Interviewer: The target is an AraC family transcriptional regulator from Cytophagales, possibly just one domain of it.

Target sequence: MKLLSITDFKDYSFDKKCDVVTIYSNYIMHREFPNGKAYLYHTGSFFIEVLYSSLHRKIQTINAFDDVRMLAPYAETVSLADLNF

Starting nanobody sequence: EVKLVESGGGLVQPGGSLRLSCAASGSLSRFFIVGWYRQTPGKQRDLVADILNSGNTNYGDSVKGRFTISRDNTKNTVYLQMNSLKPEDTAVYYCYGLYSSNRDYWGQGTQVTVSS

The predicted pose of the binder on its target:
């Protein structure tokens, strides 16, 4: 299986992004907010954050990033050793 | 063509147990999240429990420690083990799934009644 580039992923349709999340990525963790959750995944090359609205029961956004500073909202609940950097 | 079918509801005494099953007609791994909601007449469906395709689980506060959601991908089935049942757990229980591409599916519902 080829490694997917973040640039290619960002150009994918919403449907194709959903398939990458469900089929070709690994769940890491989530964080809570009042009406939903942010789910964090990794593809082997980059991270994907899925914002899920529990109020509407819909995926609101799918955002990809490879900058580890974007992990800051998750850092309080994650040991770096557990992430296998 | 995607379909969710519940089974296992019924009448049970307080303190008893039931196990609900939800069979998916397609691959369970294609659902982003699957779970159970429950509804009493005149109210909105409330989250009971859900489980991601990765196995991560979430529970409503009123059922934590008493209910356990699990999945068996080889049988394309999601289970809800309901222990220490209380009269307030009486409701119609619906299987729910968010399929890839933001399509939601609901089962037909199964009645759970907890009464002495």

Designer: Every structure and effect on binding here is a computed prediction, presumably a reasonable guess, and none is measured.

Interviewer: Numbering sequentially along each chain, is the nanobody's Ile33Leu variant predicted to lose affinity?

Designer: No, predicted affinity is about the same. In CDR1, Ile33 only grazes the target's Tyr39 and Tyr52. Leucine rests against that Tyr52, but the binder's Arg30 loses contact with the target's Ile23. The starting design remains the baseline.

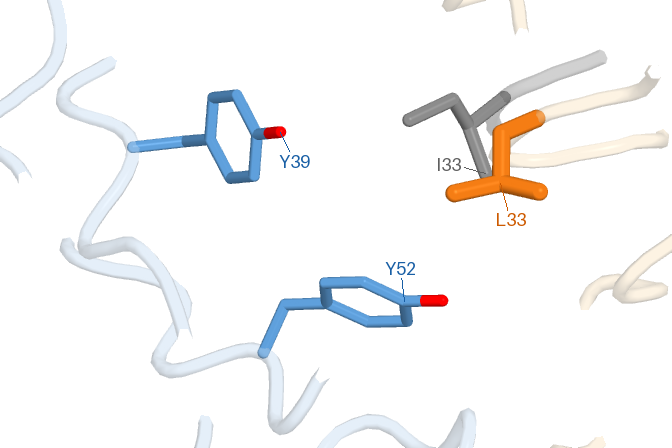
Ile33Leu near the target's Tyr39 and Tyr52, with the old side chain gray, the new one orange and target residues blue. Throughout, dashed lines are the polar contacts of just the one model drawn; the text goes by what most predictions agree on, which may be fewer bonds.

Interviewer: Would Arg30Gly + Ser54Thr be expected to lose grip?

Designer: Yes, its predicted grip loosens greatly. Arg30 in CDR1 forms a salt bridge with the target's Asp19, and Ser54 in CDR2 lies against the target's Tyr27. Glycine cannot make that bridge, but the variant has no reliable pose, and either substitution could be responsible.

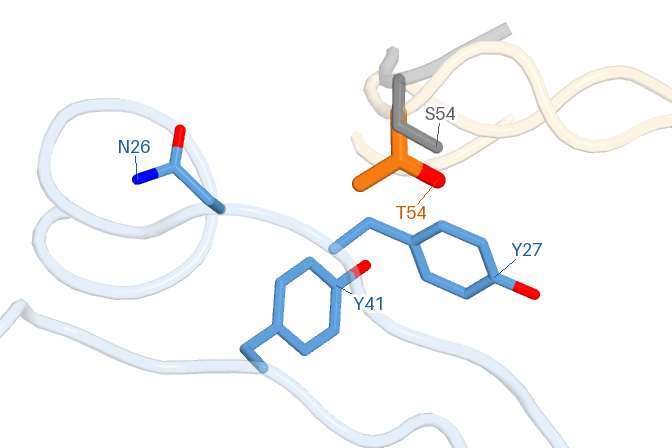
Ser54Thr, laid onto the baseline pose, beside the target's Asn26, Tyr27 and Tyr41.

Interviewer: What is the predicted verdict on Phe32Trp + Tyr96Gln: tighter, looser or the same?

Designer: Looser, with an uncertain pose. Phe32 in CDR1 sits among the target's Val21, Thr22, Tyr39, Tyr41, Val50, Tyr52 and Ile59, a largely hydrophobic pocket. Tyr96 in CDR3 lies against the target's Arg57 and hydrogen-bonds to its backbone. Tryptophan may be too bulky, or glutamine may poorly replace the tyrosine ring.

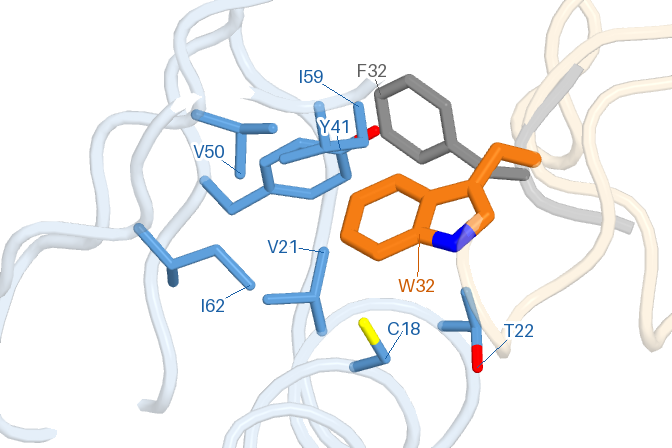
Phe32Trp among target residues including Val21, Thr22, Val50 and Ile59.

Interviewer: Does Phe32Leu + Ser54Val strengthen or weaken the modelled complex?

Designer: It weakens it greatly, leaving no dependable pose. Leucine offers the pocket less surface than phenylalanine, while valine puts a branched, nonpolar group by the target's Tyr27. Their effects cannot be separated here.

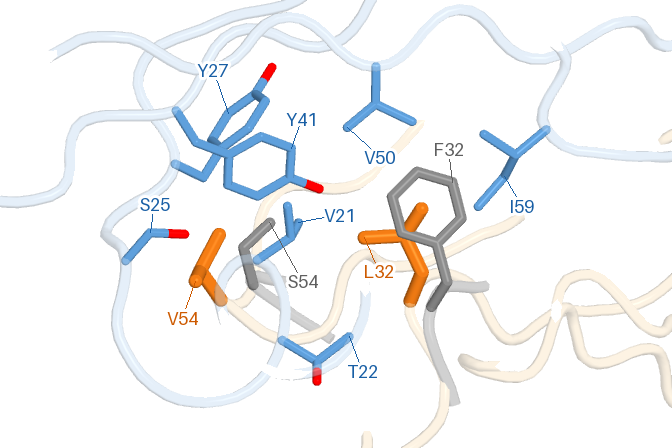
Phe32Leu + Ser54Val with the target's Val21, Tyr27, Tyr41 and Ile59.

Interviewer: Does Asp104Tyr lose predicted affinity?

Designer: Yes, predicted affinity falls. Asp104 in CDR3 only brushes the target's Lys58, and the variant cannot be placed with confidence. My inference is that a negative charge suits this basic patch better than a large ring.

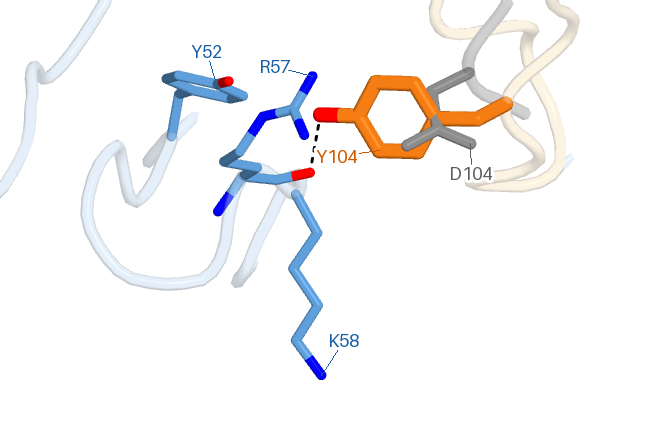
Asp104Tyr near the target's Tyr52, Arg57 and Lys58.

Interviewer: Would Asn102Gln be expected to loosen the grip?

Designer: Yes, the predicted grip loosens. Asn102 in CDR3 touches the target's Phe14, Lys58 and Ile59, hydrogen-bonding to Ile59's backbone and, through its own backbone, to Lys58. Glutamine keeps Phe14 and Ile59 but loses Lys58, and the binder's Ser101 loses its hydrogen bond to the target's Asp15. The extra length probably displaces the loop.

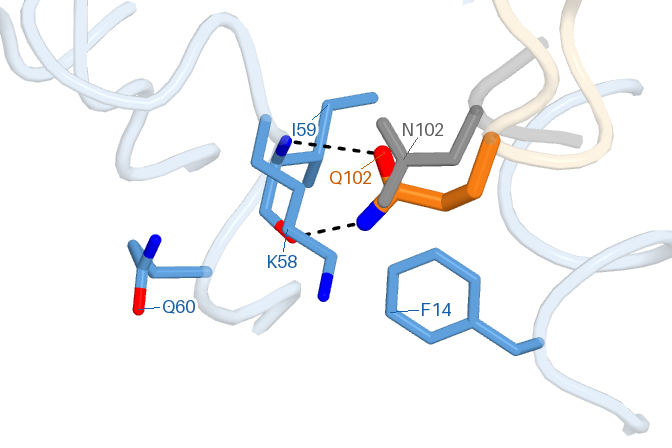
Asn102Gln beside the target's Phe14, Lys58 and Ile59.

Interviewer: Is Phe32His + Tyr96Phe predicted to bind tighter, looser or the same?

Designer: Much looser, with no trustworthy pose. Histidine brings polarity to the hydrophobic pocket, and phenylalanine lacks the hydroxyl that presumably bonds to the backbone of the target's Arg57. Either could hurt.

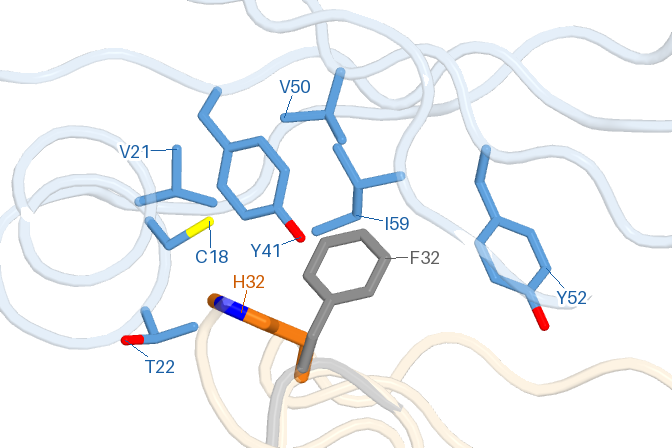
Phe32His, laid onto the baseline pose, among the target's Val21, Val50, Tyr52 and Ile59.

Interviewer: Does Asn58Val strengthen or weaken the predicted complex?

Designer: It weakens it. At this CDR2 position, both side chains make only glancing contact with the target's Lys37, so the contacts do not explain the loss.

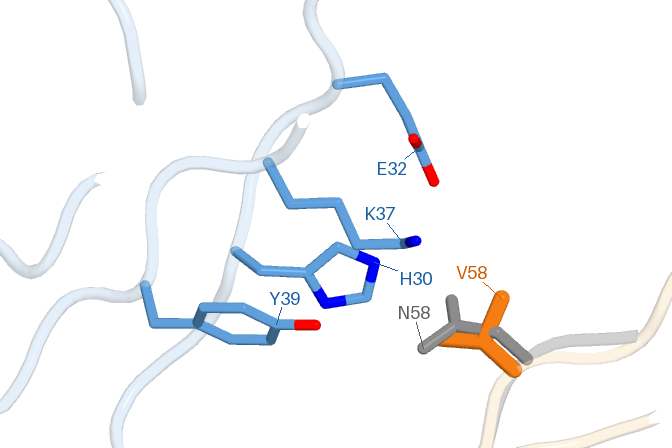
Asn58Val near the target's His30, Glu32, Lys37 and Tyr39.

Interviewer: Does Phe32His alone lose predicted affinity?

Designer: Yes, a great deal, and the pose is again unreliable. This substitution is enough to do the damage without Tyr96Phe. A smaller ring with polar nitrogens seems a poor match for the target's Val21, Val50 and Ile59.

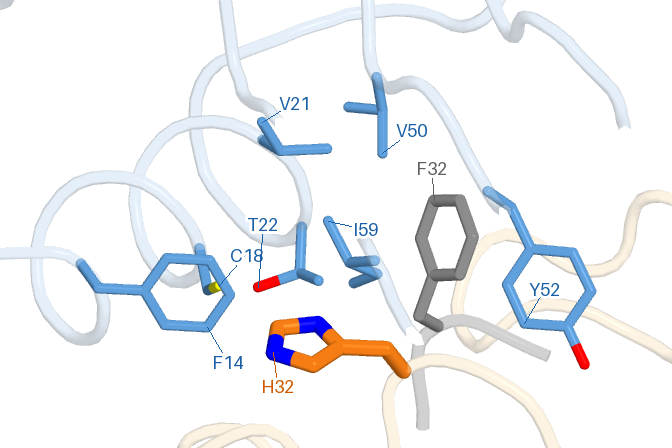
Phe32His surrounded by the target's Val21, Thr22, Val50, Tyr52 and Ile59.

Interviewer: Would Ser54Leu lose grip in the prediction?

Designer: Yes, its predicted grip loosens. Leucine keeps serine's contact with the target's Tyr27 and also reaches its Asn26 and Tyr41, but the binder's Phe32 comes away from the target's Thr22. The added bulk may disturb how the nanobody sits, so more contact need not help.

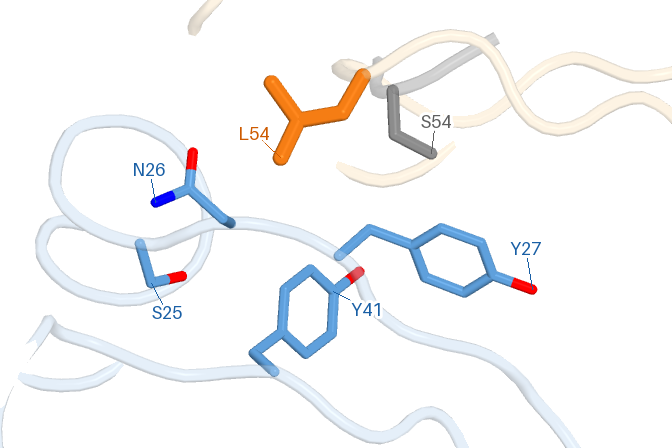
Ser54Leu against the target's Asn26, Tyr27 and Tyr41.

Interviewer: What is the predicted verdict on Asn56Val + Ser100Arg?

Designer: Tighter, and this becomes the baseline. In CDR2, valine gives up Asn56's hydrogen bond to the target's Tyr27 but still leans on it. In CDR3, Ser100 only skims the target's Cys18 and Asp19, whereas arginine forms a salt bridge with Asp19. The binder's Asp104 also gains a bridge to the target's Lys58. Charge pairing is a plausible reason, though neither substitution is isolated.

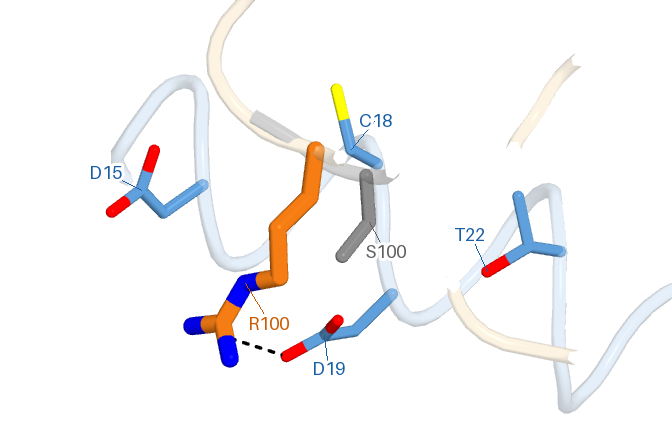
Ser100Arg beside the target's Asp15, Cys18, Asp19 and Thr22.

Interviewer: Does Arg100Gln + Asp104Leu strengthen or weaken that modelled complex?

Designer: It weakens it greatly. Both new salt bridges disappear: glutamine hardly reaches the target's Asp19, and leucine rests on the target's Arg57. The binder also loses Arg30's contact with the target's Ile23 and Asn102's backbone bond to the target's Lys58. This suggests that at least one of the charges matters.

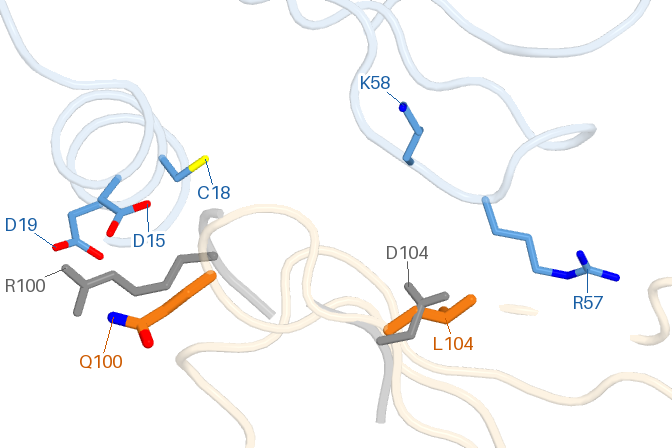
Arg100Gln + Asp104Leu near the target's Asp19, Arg57 and Lys58.

Interviewer: Is Leu98Val + Arg100Thr predicted to lose affinity?

Designer: Yes, the predicted loss is large. Leu98 in CDR3 spans the target's Tyr52 and Lys58, while the shorter valine reaches only Tyr52. Threonine cannot bridge to the target's Asp19, and the binder's Asn102 and Asp104 lose their polar links to Lys58. The loop appears less well anchored on both sides.

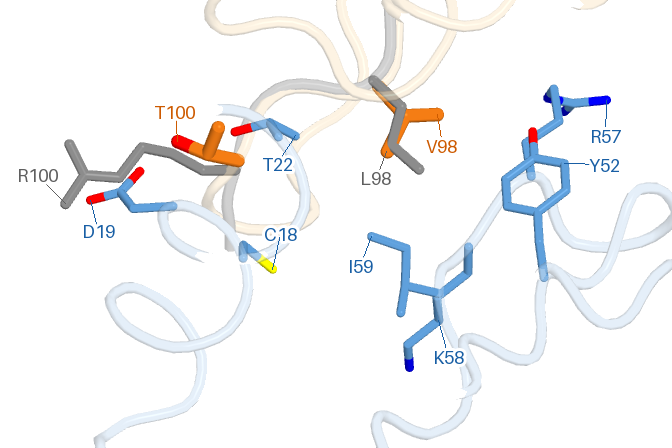
Leu98Val + Arg100Thr with the target's Asp19, Tyr52 and Lys58.

Interviewer: On the current baseline, would Phe32His be expected to lose grip?

Designer: Yes, its predicted grip loosens sharply, with no credible pose. The added salt bridges apparently cannot make up for losing phenylalanine's fit against the target's Val50, Tyr52 and Ile59.

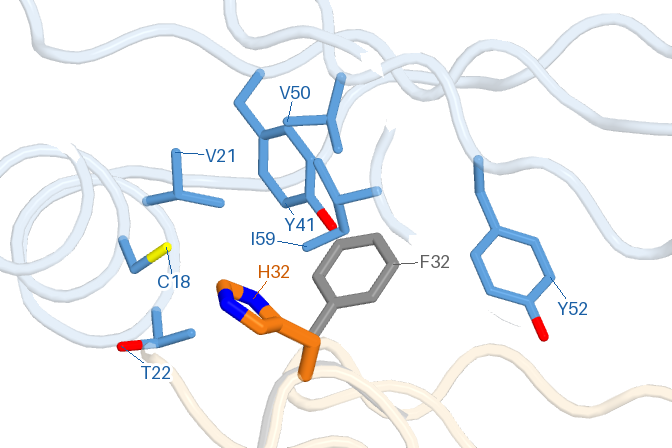
Phe32His amid target residues including Tyr41, Val50, Tyr52 and Ile59.

Interviewer: Tighter, looser or the same for Ser54Thr + Leu98Ile, as predicted?

Designer: Much looser, and the pose is unresolved. Both introduce branching next to the backbone, which might crowd the target's Tyr27 in the first case and its Tyr52 and Lys58 in the second. Neither can be singled out.

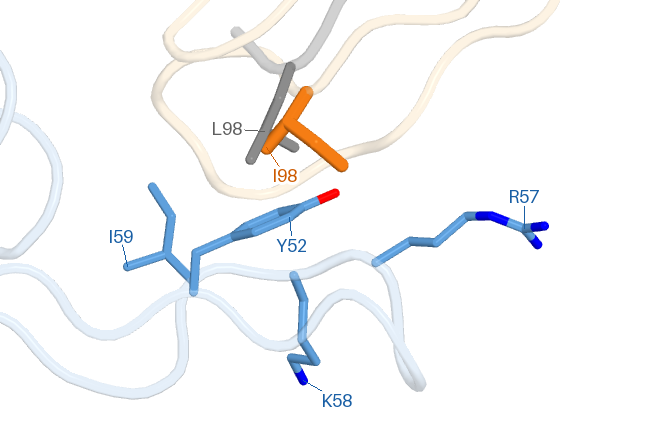
Leu98Ile beside the target's Tyr52, Arg57, Lys58 and Ile59.

Interviewer: Does Phe32Ile + Ile33Trp strengthen or weaken the predicted complex?

Designer: It weakens it severely, and no convincing pose emerges. The pocket loses its aromatic ring, while a much larger side chain replaces Ile33, which in this baseline rests on the target's Tyr52. An underfilled pocket and crowding next door are both possible.

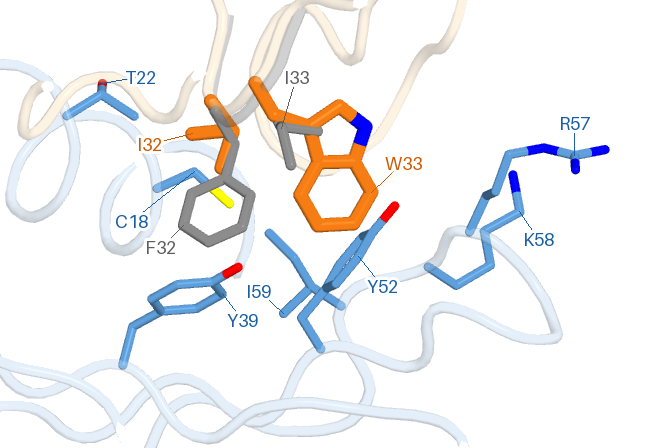
Phe32Ile + Ile33Trp, laid onto the baseline pose, near the target's Tyr39, Tyr52 and Ile59.

Interviewer: Does Ile33Leu + Asn53Ser lose predicted affinity?

Designer: No, it gains predicted affinity and becomes the baseline. Leucine keeps the contact with the target's Tyr52. In CDR2, serine gives up Asn53's hydrogen bond to the backbone of the target's Thr22, and the binder's Arg30 leaves the target's Ile23. These contacts do not explain the gain. Ile33Leu alone is neutral in the starting design, which hints at serine or the combination.

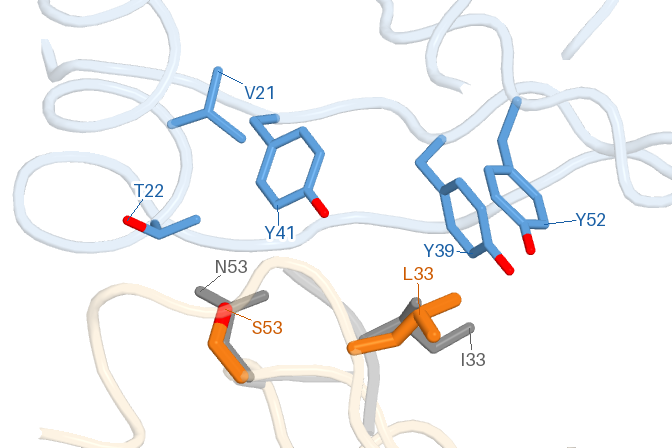
Ile33Leu + Asn53Ser near the target's Thr22, Tyr39 and Tyr52.

Interviewer: Would Ser29Thr + Phe32Leu be expected to lose grip?

Designer: Yes, its predicted grip loosens greatly. Position 29 in CDR1 keeps its backbone hydrogen bond to the target's Thr22. Leu32, however, holds only the target's Ile59, losing Tyr39, Val50 and Tyr52. The binder's Leu52 picks up the target's Tyr27, but its Leu98 and Asn102 lose links to the target's Lys58. Poor pocket filling is the likelier cause, though it is not isolated.

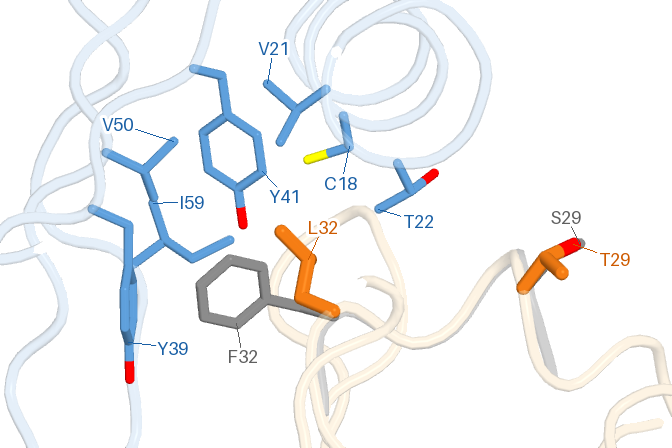
Ser29Thr + Phe32Leu with the target's Thr22, Tyr39, Val50 and Ile59.

Interviewer: What is the predicted verdict on Ser101Gly?

Designer: Much tighter, so it is carried forward. Glycine gives up serine's hydrogen bond to the target's Asp15, and the binder's Arg103 now forms a salt bridge with that aspartate. The binder's Phe32 regains the target's Val21, although Asn102 loses its backbone bond to the target's Lys58. Glycine's small size and backbone freedom may let CDR3 settle into a better charge pairing.

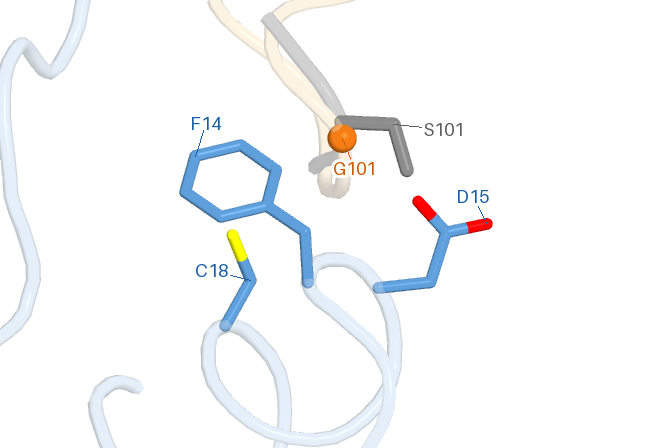
Ser101Gly beside the target's Phe14, Asp15 and Cys18.

Interviewer: Which design is best overall?

Designer: That one, carrying Ile33Leu + Asn53Ser + Asn56Val + Ser100Arg + Ser101Gly. It is predicted to bind far better than the starting design, and its modelled interface is confident.

Final sequence: EVKLVESGGGLVQPGGSLRLSCAASGSLSRFFLVGWYRQTPGKQRDLVADILSSGVTNYGDSVKGRFTISRDNTKNTVYLQMNSLKPEDTAVYYCYGLYRGNRDYWGQGTQVTVSS

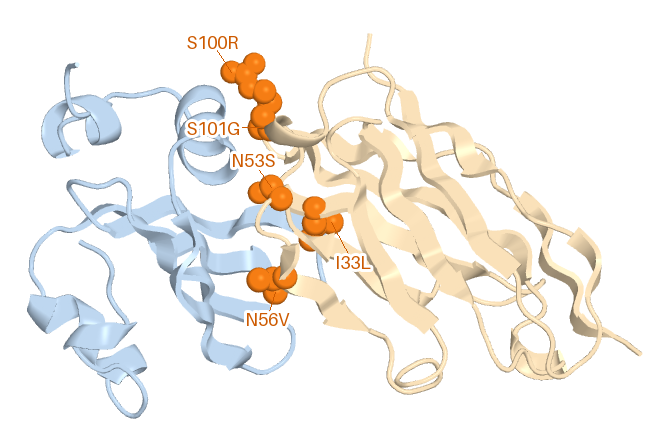
The whole final complex, with the target pale blue, the binder pale orange and the side chains that differ from the start as orange spheres.

Interviewer: What does this target want from a binder?

Designer: The predictions favor phenylalanine at binder position 32, filling the hydrophobic pocket between the target's helix and strands. Every design replacing it fares worse, although only histidine is tried alone. They also favor positive charge facing the acidic helix: the binder's Arg30 and Arg100 pair with the target's Asp19, and its Arg103 with Asp15, apparently helped by glycine at 101.

Along the target's strands, the favored binder has Leu33 and Leu98 against Tyr52, Asn102 bonding to Ile59's backbone, and Tyr96 with framework Tyr37 and Trp106 around Arg57. In CDR2 it keeps small serines at 53 and 54, Val56 against the target's Tyr27, and Asn58, which now hydrogen-bonds to the target's Lys37.

The predictions argue against a polar ring at binder position 32, bulk at 54, a longer side chain at 102, and hydrophobic replacements for Asn58 or Asp104. From paired substitutions only, they also caution against removing the arginines at 30 and 100 or reshaping Leu98.